Reshaping a nanobody against a sugar phosphate isomerase/epimerase

The starting design is a 125-residue nanobody that meets its target, a sugar phosphate isomerase/epimerase from the Terrabacteria group, with all three CDR loops and some framework. All structures and binding outcomes here are computed, and none has been tested experimentally.

Target sequence: MAFGIGLQPWTIRRELEQDYLGAFSRAATIGYQAAEVGLPPEGITPKEVKDHFDRIGLQALSCHTDFGQLTTNLAGLLEYVKEIRAKYVVLSYYRFSSHEEVLEVASALNDVGRKCKEAGVQLLYHNHDWEFTRFEGRYALDLLLEATDPELVQMELDVYWVQKGGEDPVAYLGKLRNRCPLLHMKDMEPGEEQFFAEVGEGILPMGEIVKMASEVGTEWLIVEQDECRRSPFDSIAISYRNLKKLGVIGDE

Starting nanobody: QVQLVESGGGSVQAGGSLRLSCAASGYYPHGYLMGWFRQAPGKEREGVAALNFDDLKPYYADSVKGRFTVSLDNAKNTVYLQMNSLKPEDTALYYCAANLSARVKELRPEDDYYWGQGTQVTVSA

Modelled complex:
């Protein structure tokens, strides 16, 4: 079971605001091999991001974006993605209000996914819990997956949000054979609050999740923790070490 | 990076209307609260209206209830503030604000926010 281990830097967002490039250097020092990115902040160019990531040995794996960027500025987005050599573009979220809207968005994502493929990039959809709302008896996420071409639109499944949405993350991941190249590893504290936990410190069955990820062909495990009870750097170090204990790190 | 960009401010006579927009980008929320504060000259910043993205229920300050409406354009990731029946007392610098903590349900001035640059609303008698 060998995976790449990446970071969703939302976890360290305050530290990025203080020192964008330096915060990524600290993540690389902990052991993370890749990070997901957004557009760089004002005053930092894509070339500066690329050059820094090359220097510290960190891969810019994916670019998270919103639906408006995908549908009205895809060419500009793909130019940035090419500059930093990212492999994925990720729709970070969409809140569906009807069955019809799911189908409309699915159609748009197929078109975007086709254009991404022509540019050598894979489009992914990142879920939250609200995709486990039912329209006409079906989960919005199931409808979206059914209405999109698995070659053009794949998943970045977030196991915390699957659990919070009331579904079994192991079972749901099992439905995504060869369609979930990235997996968000986000853990959950016990209790009604369902607060975020460091990977391996919560109630999610991370060992079973990792096994299923291997079976379905997942390539990267991406750590994310939306809120931390301690320094976010301490949290991502704990999560990295716990993943290492699970034997998921391929190159040490 | 979270970015909030406001637009739609301006000058209007009492009784008139304005619509403010706040476009958010670089933002990966669940449970966040997005809304509007205002600050009149010589006064403290006060919460005006907000939308909680978990349940999409609006919150309004008592001084604006029935006159102001907050709404979301999900596809554009944009929050709007429709301001009707404007009064000279509504004159202020209006700030878009987002609190990205999963636990925040109210607009309180002491909480931590990402801020827009502000847009001026001026209501003449």

Numbering runs sequentially along each chain and follows no antibody scheme. The nanobody's Q1 and V2 lie against target P41 and W10, while CDR1 rests on W10, H64, S92 and Y93. CDR2 and framework N74 hydrogen-bond to target R95, and framework N77 to Y93. CDR3 stretches from target W10, R14 and E17 to a loop carrying E193, F195 and F196.

Substitutions are always in the nanobody. Each variant is built on and compared with the reference, the best design so far.

1. D112I replaces a CDR3 aspartate that forms a salt bridge with target R14. Predicted affinity worsens, and the starting design remains the reference. The variant has no reliable pose, plausibly because isoleucine cannot supply a charge pairing that this design relies on.

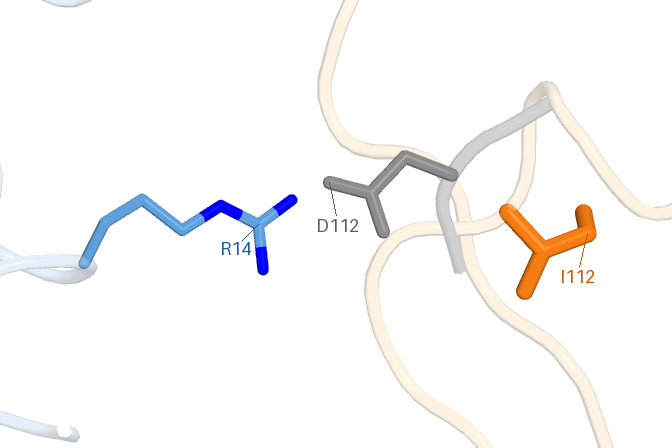
D112I overlaid on the earlier pose near target R14, with the old side chain gray, the new one orange and target residues blue. Throughout, dashed lines are the polar contacts of just the one model drawn; only those that persist from model to model count as bonds in the text.

2. L100T changes a CDR3 leucine lying against target W10. The computed verdict is beneficial, making this the reference. Threonine keeps the W10 contact and hydrogen-bonds to target R13, so a small side chain with both methyl and hydroxyl groups seems to suit this spot. Elsewhere, nanobody P29 reaches W10 and the A102 backbone bonds to target E227.

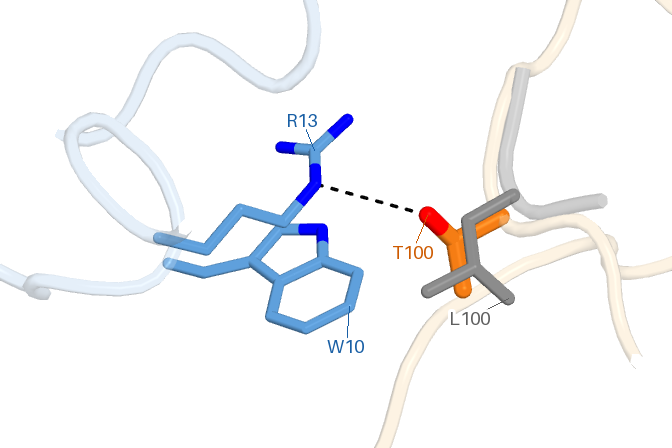
L100T beside target W10 and R13.

3. Consider Y27E/Y32E/F53L/Y114E. In CDR1, Y27 nestles among target Q8, P9, W10, V37, G38 and H64, hydrogen-bonding to Q8, while Y32 has no stable partner. CDR2's F53 bonds through its backbone to target R95, and CDR3's Y114 bonds to target E17. Predicted binding is far worse, and the set is dropped. No dependable pose emerges. Burying a charge at 27 or placing one acid beside another at 114 could each be costly.

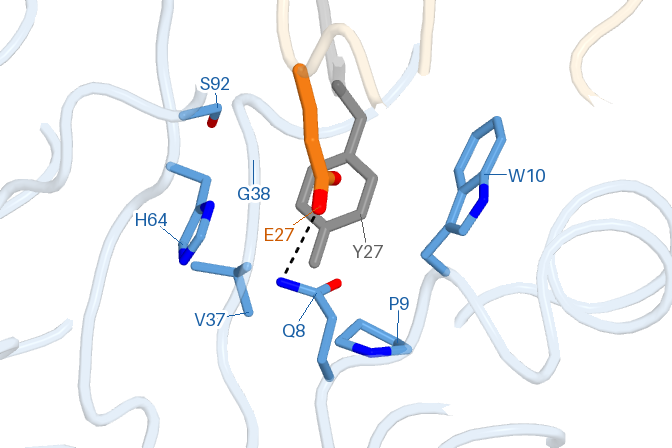
Y27E among target Q8, P9, W10, V37, G38, H64 and S92.

4. Y28F/P29G/A102R/D112I alters CDR1 and CDR3. Y28 touches target S92 and Y93, P29 touches W10, A102 meets F196 and E227, and D112 pairs with R14. Computationally, the variant compares unfavorably with the reference. F28 and G29 only graze target Y93 and H128, respectively, and R102 sits near the positive K164. Nanobody Y113 now leans on R14, but I112 has no partner. Repulsion and the missing salt bridge may both contribute.

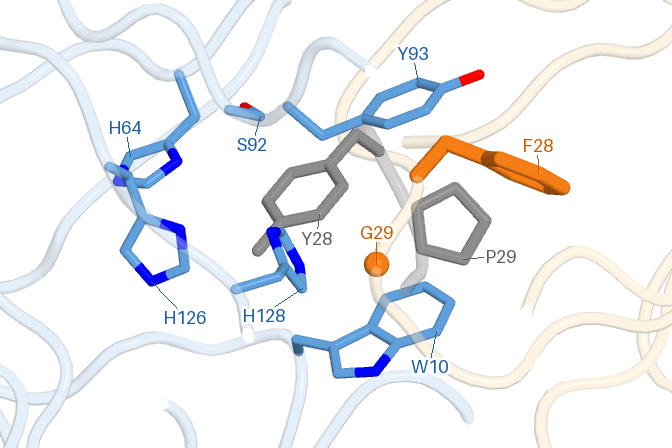
Y28F/P29G near target W10, H64, S92, Y93 and H128.

5. Y28D/Y32K/S101N/R103Q again changes Y28, beside target S92 and Y93, and the unengaged Y32. In CDR3, S101 hydrogen-bonds to target E227, and R103 pairs with E193 and lies along F195, close to the like-charged R229. Modelled affinity falls sharply, so the reference stands. The variant finds no convincing pose, perhaps because it gives up aromatic packing and a salt bridge together.

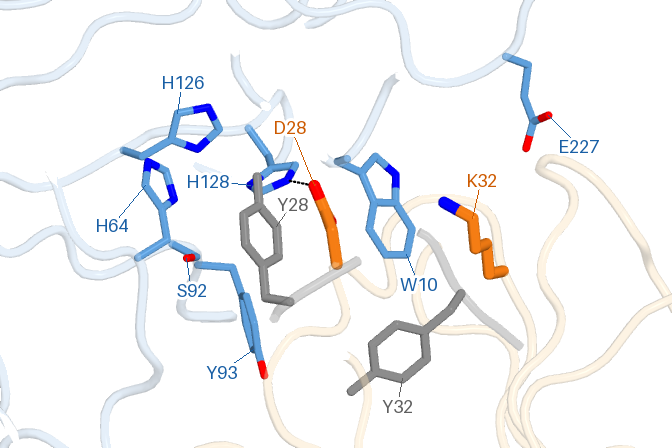
Y28D/Y32K with target W10, H64, S92, Y93, H128 and E227.

6. D54R/A102M/Y113D spans CDR2 and CDR3. D54 makes a backbone hydrogen bond to target R95, A102 meets F196 and E227, and Y113 has no lasting contact. The prediction is favorable, and all three substitutions carry forward. R54 forms a salt bridge with target D129 and rests against W161, M102 keeps alanine's contacts, and D113 pairs with R14. Nanobody H30 loses touch with target H128. The new charge pairs are a likely source of the gain, though no substitution is tested alone.

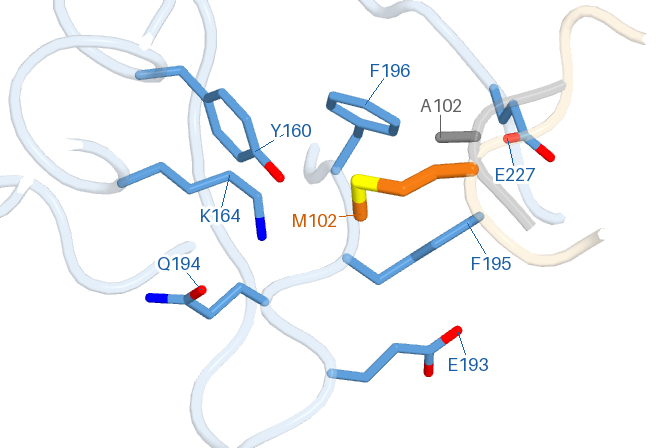
A102M beside target E193, F195, F196 and E227.

7. Consider S101R, which replaces the serine hydrogen-bonded to target E227. It is expected to weaken binding and is not kept. Arginine might seem a natural partner for glutamate, but it merely lies against E227 and brings its charge near target R14. Losing the hydrogen bond and adding repulsion probably explain the result.

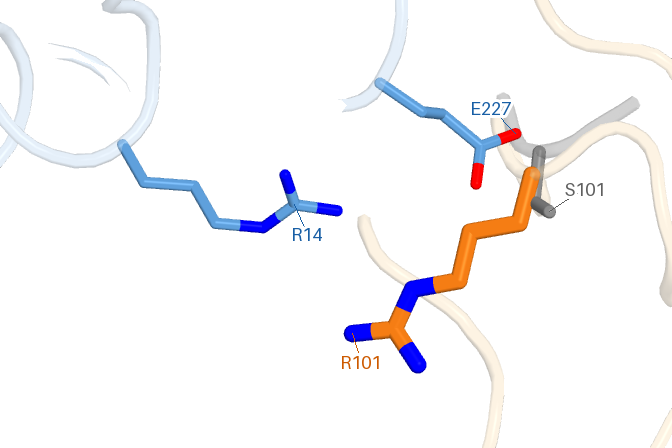
S101R with target R14 and E227.

8. Y28L/T100Y/D113K changes Y28, now against target W10 and H64, along with T100, which meets W10 and R13, and D113, the partner of R14. In the model, it binds less well than the reference. L28 shifts to target Y93, Y100 keeps W10 without the R13 bond, and K113 hardly reaches R14. Reversing the charge at 113 is a reasonable suspect.

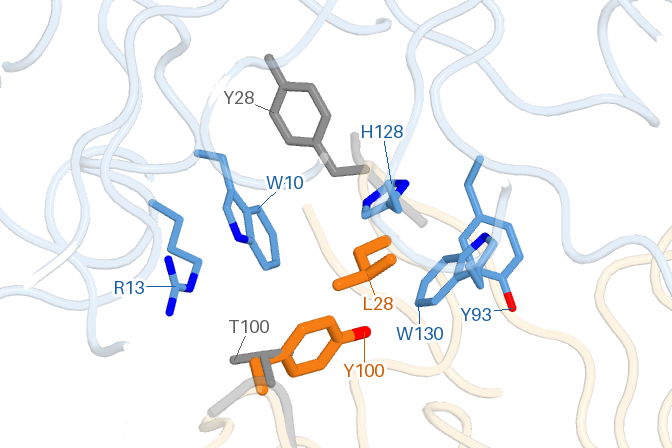
Y28L/T100Y near target W10, R13 and Y93, with the old binder overlaid on the new pose.

9. Y28D/Y32L/L56F/T100E involves the same contacts at 28 and 100. In this reference, Y32 touches target W161 and hydrogen-bonds to D226, while CDR2's L56 rests on R95. Predicted affinity drops steeply, and the variant is discarded. It has no trustworthy pose to inspect, but two carboxylates replacing neighbors of target W10 may suit that greasy ring poorly.

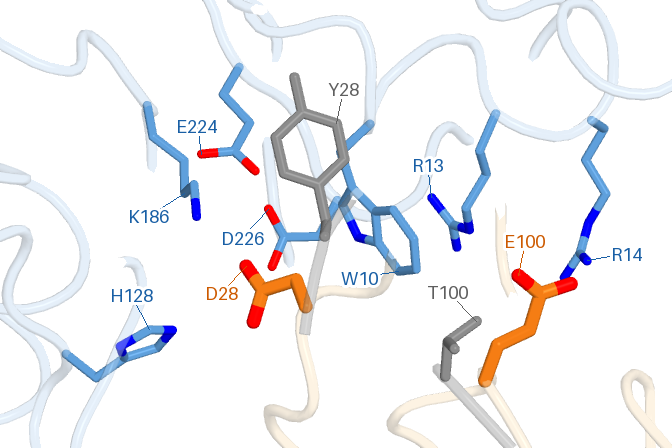
Y28D/T100E overlaid on the earlier pose near target W10, R13, E224 and D226.

10. P29S/F53Y/R103A/Y114I touches all three loops. P29 sits against target Y93, F53 bonds to R95, R103 engages E193 and F195, and Y114 bonds to E17. The computed effect is detrimental, leaving the reference in place. S29 moves to target W10, Y53 contacts Y93, R95 and W130, and T100 gains a backbone bond to R13. However, A103 has no partner, I114 only brushes E17, and the V2 contact with W10 and D113 bridge to R14 disappear. The lost charge pairs probably outweigh the additions.

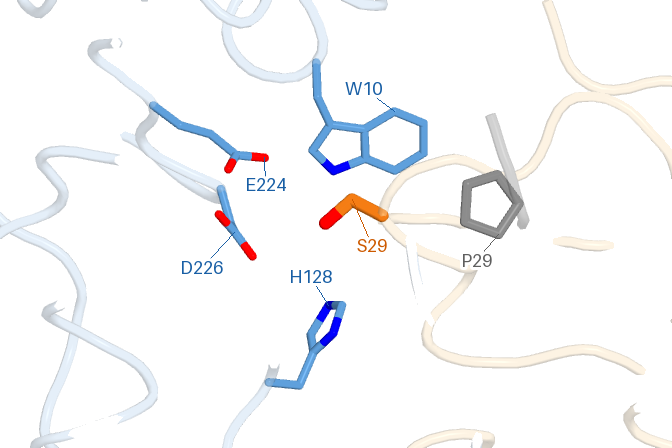
P29S near target W10, H128, E224 and D226, with the old binder overlaid on the new pose.

11. Consider Y28F/P29G/F53L/T100V, where the old residues meet target W10 and H64 (Y28), Y93 (P29), R95 (F53), and W10 and R13 (T100). Predicted binding is about the same, and the reference is retained. F28 moves to target Y93, G29 makes a backbone bond to H128, L53 keeps the R95 bond, and M102 adds F195. V100 holds W10 but loses R13, and Y32 loses its bond to target D226. Gains and losses may simply cancel.

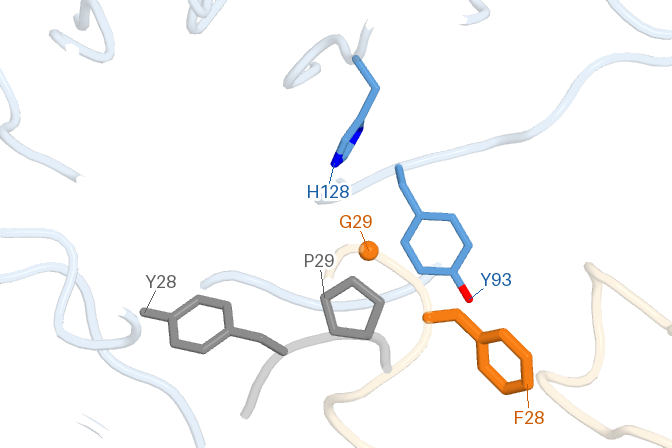
Y28F/P29G near target Y93 and H128, with the old binder overlaid on the new pose.

12. P29W/F53M/T100Q also replaces P29 at target Y93, F53 at R95, and T100 at W10 and R13. Computationally, it fares much worse than the reference. W29 and Q100 both touch target W10, and M53 makes backbone bonds to Y93 and R95. The R13 bond goes, as do the framework contacts from V2 to W10 and N77 to Y93. Extra bulk around W10 may displace the nanobody.

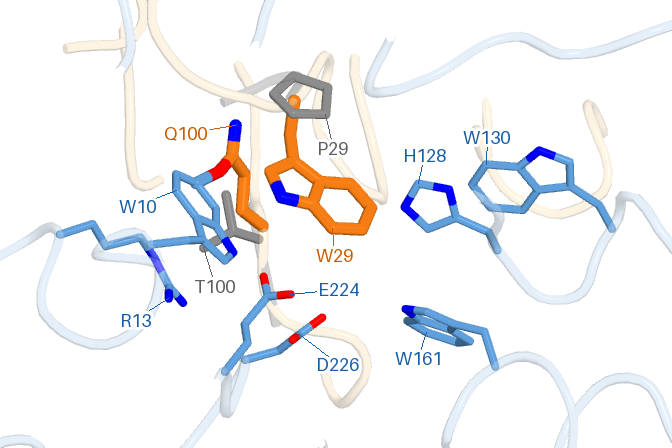
T100Q/P29W with target W10, R13, H128 and W130.

13. P29G/F53L/N99A/D112I combines changes at P29, beside target Y93, and F53, bonded to R95, with two in CDR3. Neither N99 nor, by now, D112 has a stable target contact. Predicted affinity improves, and this becomes the reference. G29 bonds through its backbone to target H128 and L53 to R95, while A99 and I112 remain unengaged. Nanobody Y28, H30 and A75 gain target T65, E224 and Y94, respectively, though Y32 loses its D226 bond.

Glycine may let CDR1 settle differently, but P29G/F53L also appears in variant 11 without a net gain, so contacts alone cannot assign credit. D112I, harmful in variant 1, is perhaps tolerated because D113 has taken over R14 in the preceding reference.

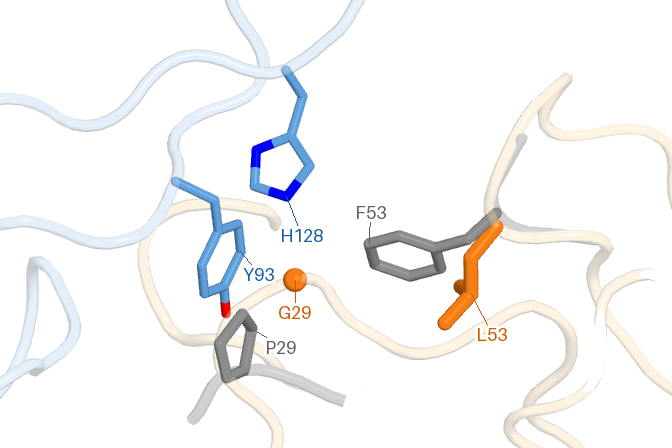
P29G/F53L near target Y93 and H128, with the old binder overlaid on the new pose.

14. Y28H/R54T/L56D/M102V changes four engaged residues. Y28 touches target H64, T65 and S92, while R54 pairs with D129, bonds to R95 and lies against W130 and W161. L56 rests on R95, and M102 meets E193, F195, F196 and E227. The modelled verdict is unfavorable, so the set is dropped. H28 hydrogen-bonds to target H64 and E224, and D56 pairs with R95. Yet T54 only skims R95, V102 loses E193, and A75 leaves Y94. The new polar links apparently fail to make up for these losses.

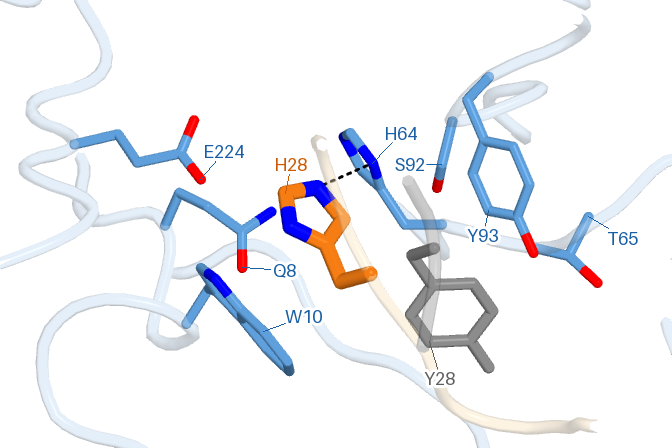
Y28H among target Q8, W10, H64, T65, S92 and E224.

15. Consider G29Q/H30R/R103L. G29 bonds to target H128, H30 touches W10 and bonds to E224, and R103 engages E193 and F195. Binding is predicted to be far weaker, and the reference holds. Q29 turns to target W10, R30 turns to Y93, and L103 keeps only F195. Y32 regains its D226 bond, but V2 loses W10 and Y28 loses T65 and S92. Larger side chains probably unsettle CDR1 just as CDR3 gives up a salt bridge.

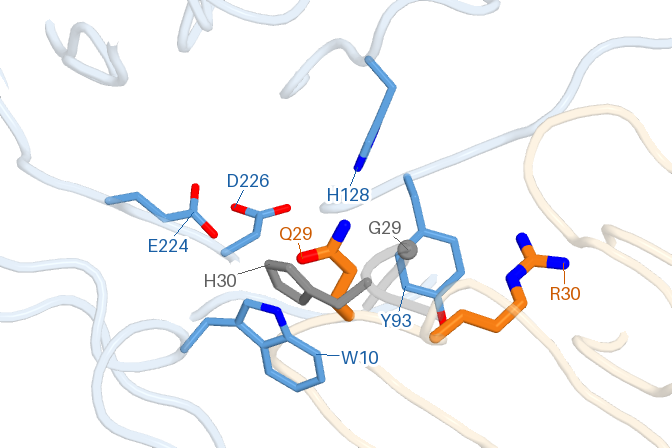
G29Q/H30R near target W10, Y93, H128, E224 and D226.

The best design overall is variant 13, carrying P29G/F53L/D54R/N99A/L100T/A102M/D112I/Y113D. It has a confidently modelled interface and is predicted to bind far better than the start.

Final nanobody: QVQLVESGGGSVQAGGSLRLSCAASGYYGHGYLMGWFRQAPGKEREGVAALNLRDLKPYYADSVKGRFTVSLDNAKNTVYLQMNSLKPEDTALYYCAAATSMRVKELRPEDIDYWGQGTQVTVSA

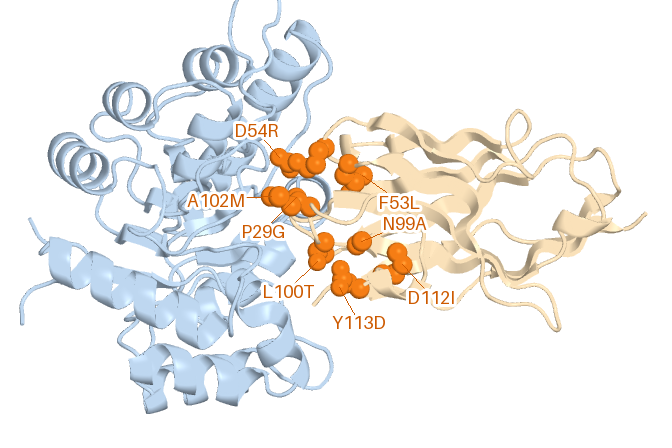
The final complex, with the target pale blue, the nanobody pale orange and side chains that differ from the start shown as orange spheres.

For this target, the predictions favor compact, uncharged side chains around its W10. Threonine at nanobody position 100 has direct support, although its R13 bond is absent from the final model. In CDR1, they favor tyrosine at 28, glycine at 29 for a backbone bond to target H128, and histidine at 30 for E224. CDR2 does well with arginine at 54, reaching target D129, W130 and W161, while position 53 bonds to R95 through its backbone. Framework V2, N74, A75 and N77 add support.

In CDR3, the models favor serine at 101 for target E227, methionine at 102 against F195 and F196, arginine at 103 for E193, and tyrosine at 114 for E17. An acid at 112 or 113 appears useful for target R14, though the final model shows no such bridge. The changes to avoid are arginine at 101 and, on the weaker evidence of combined substitutions, acids at 27 or 28, bulk at 29 or 100, positive charge at 102 or 113, and loss of the arginines at 54 and 103.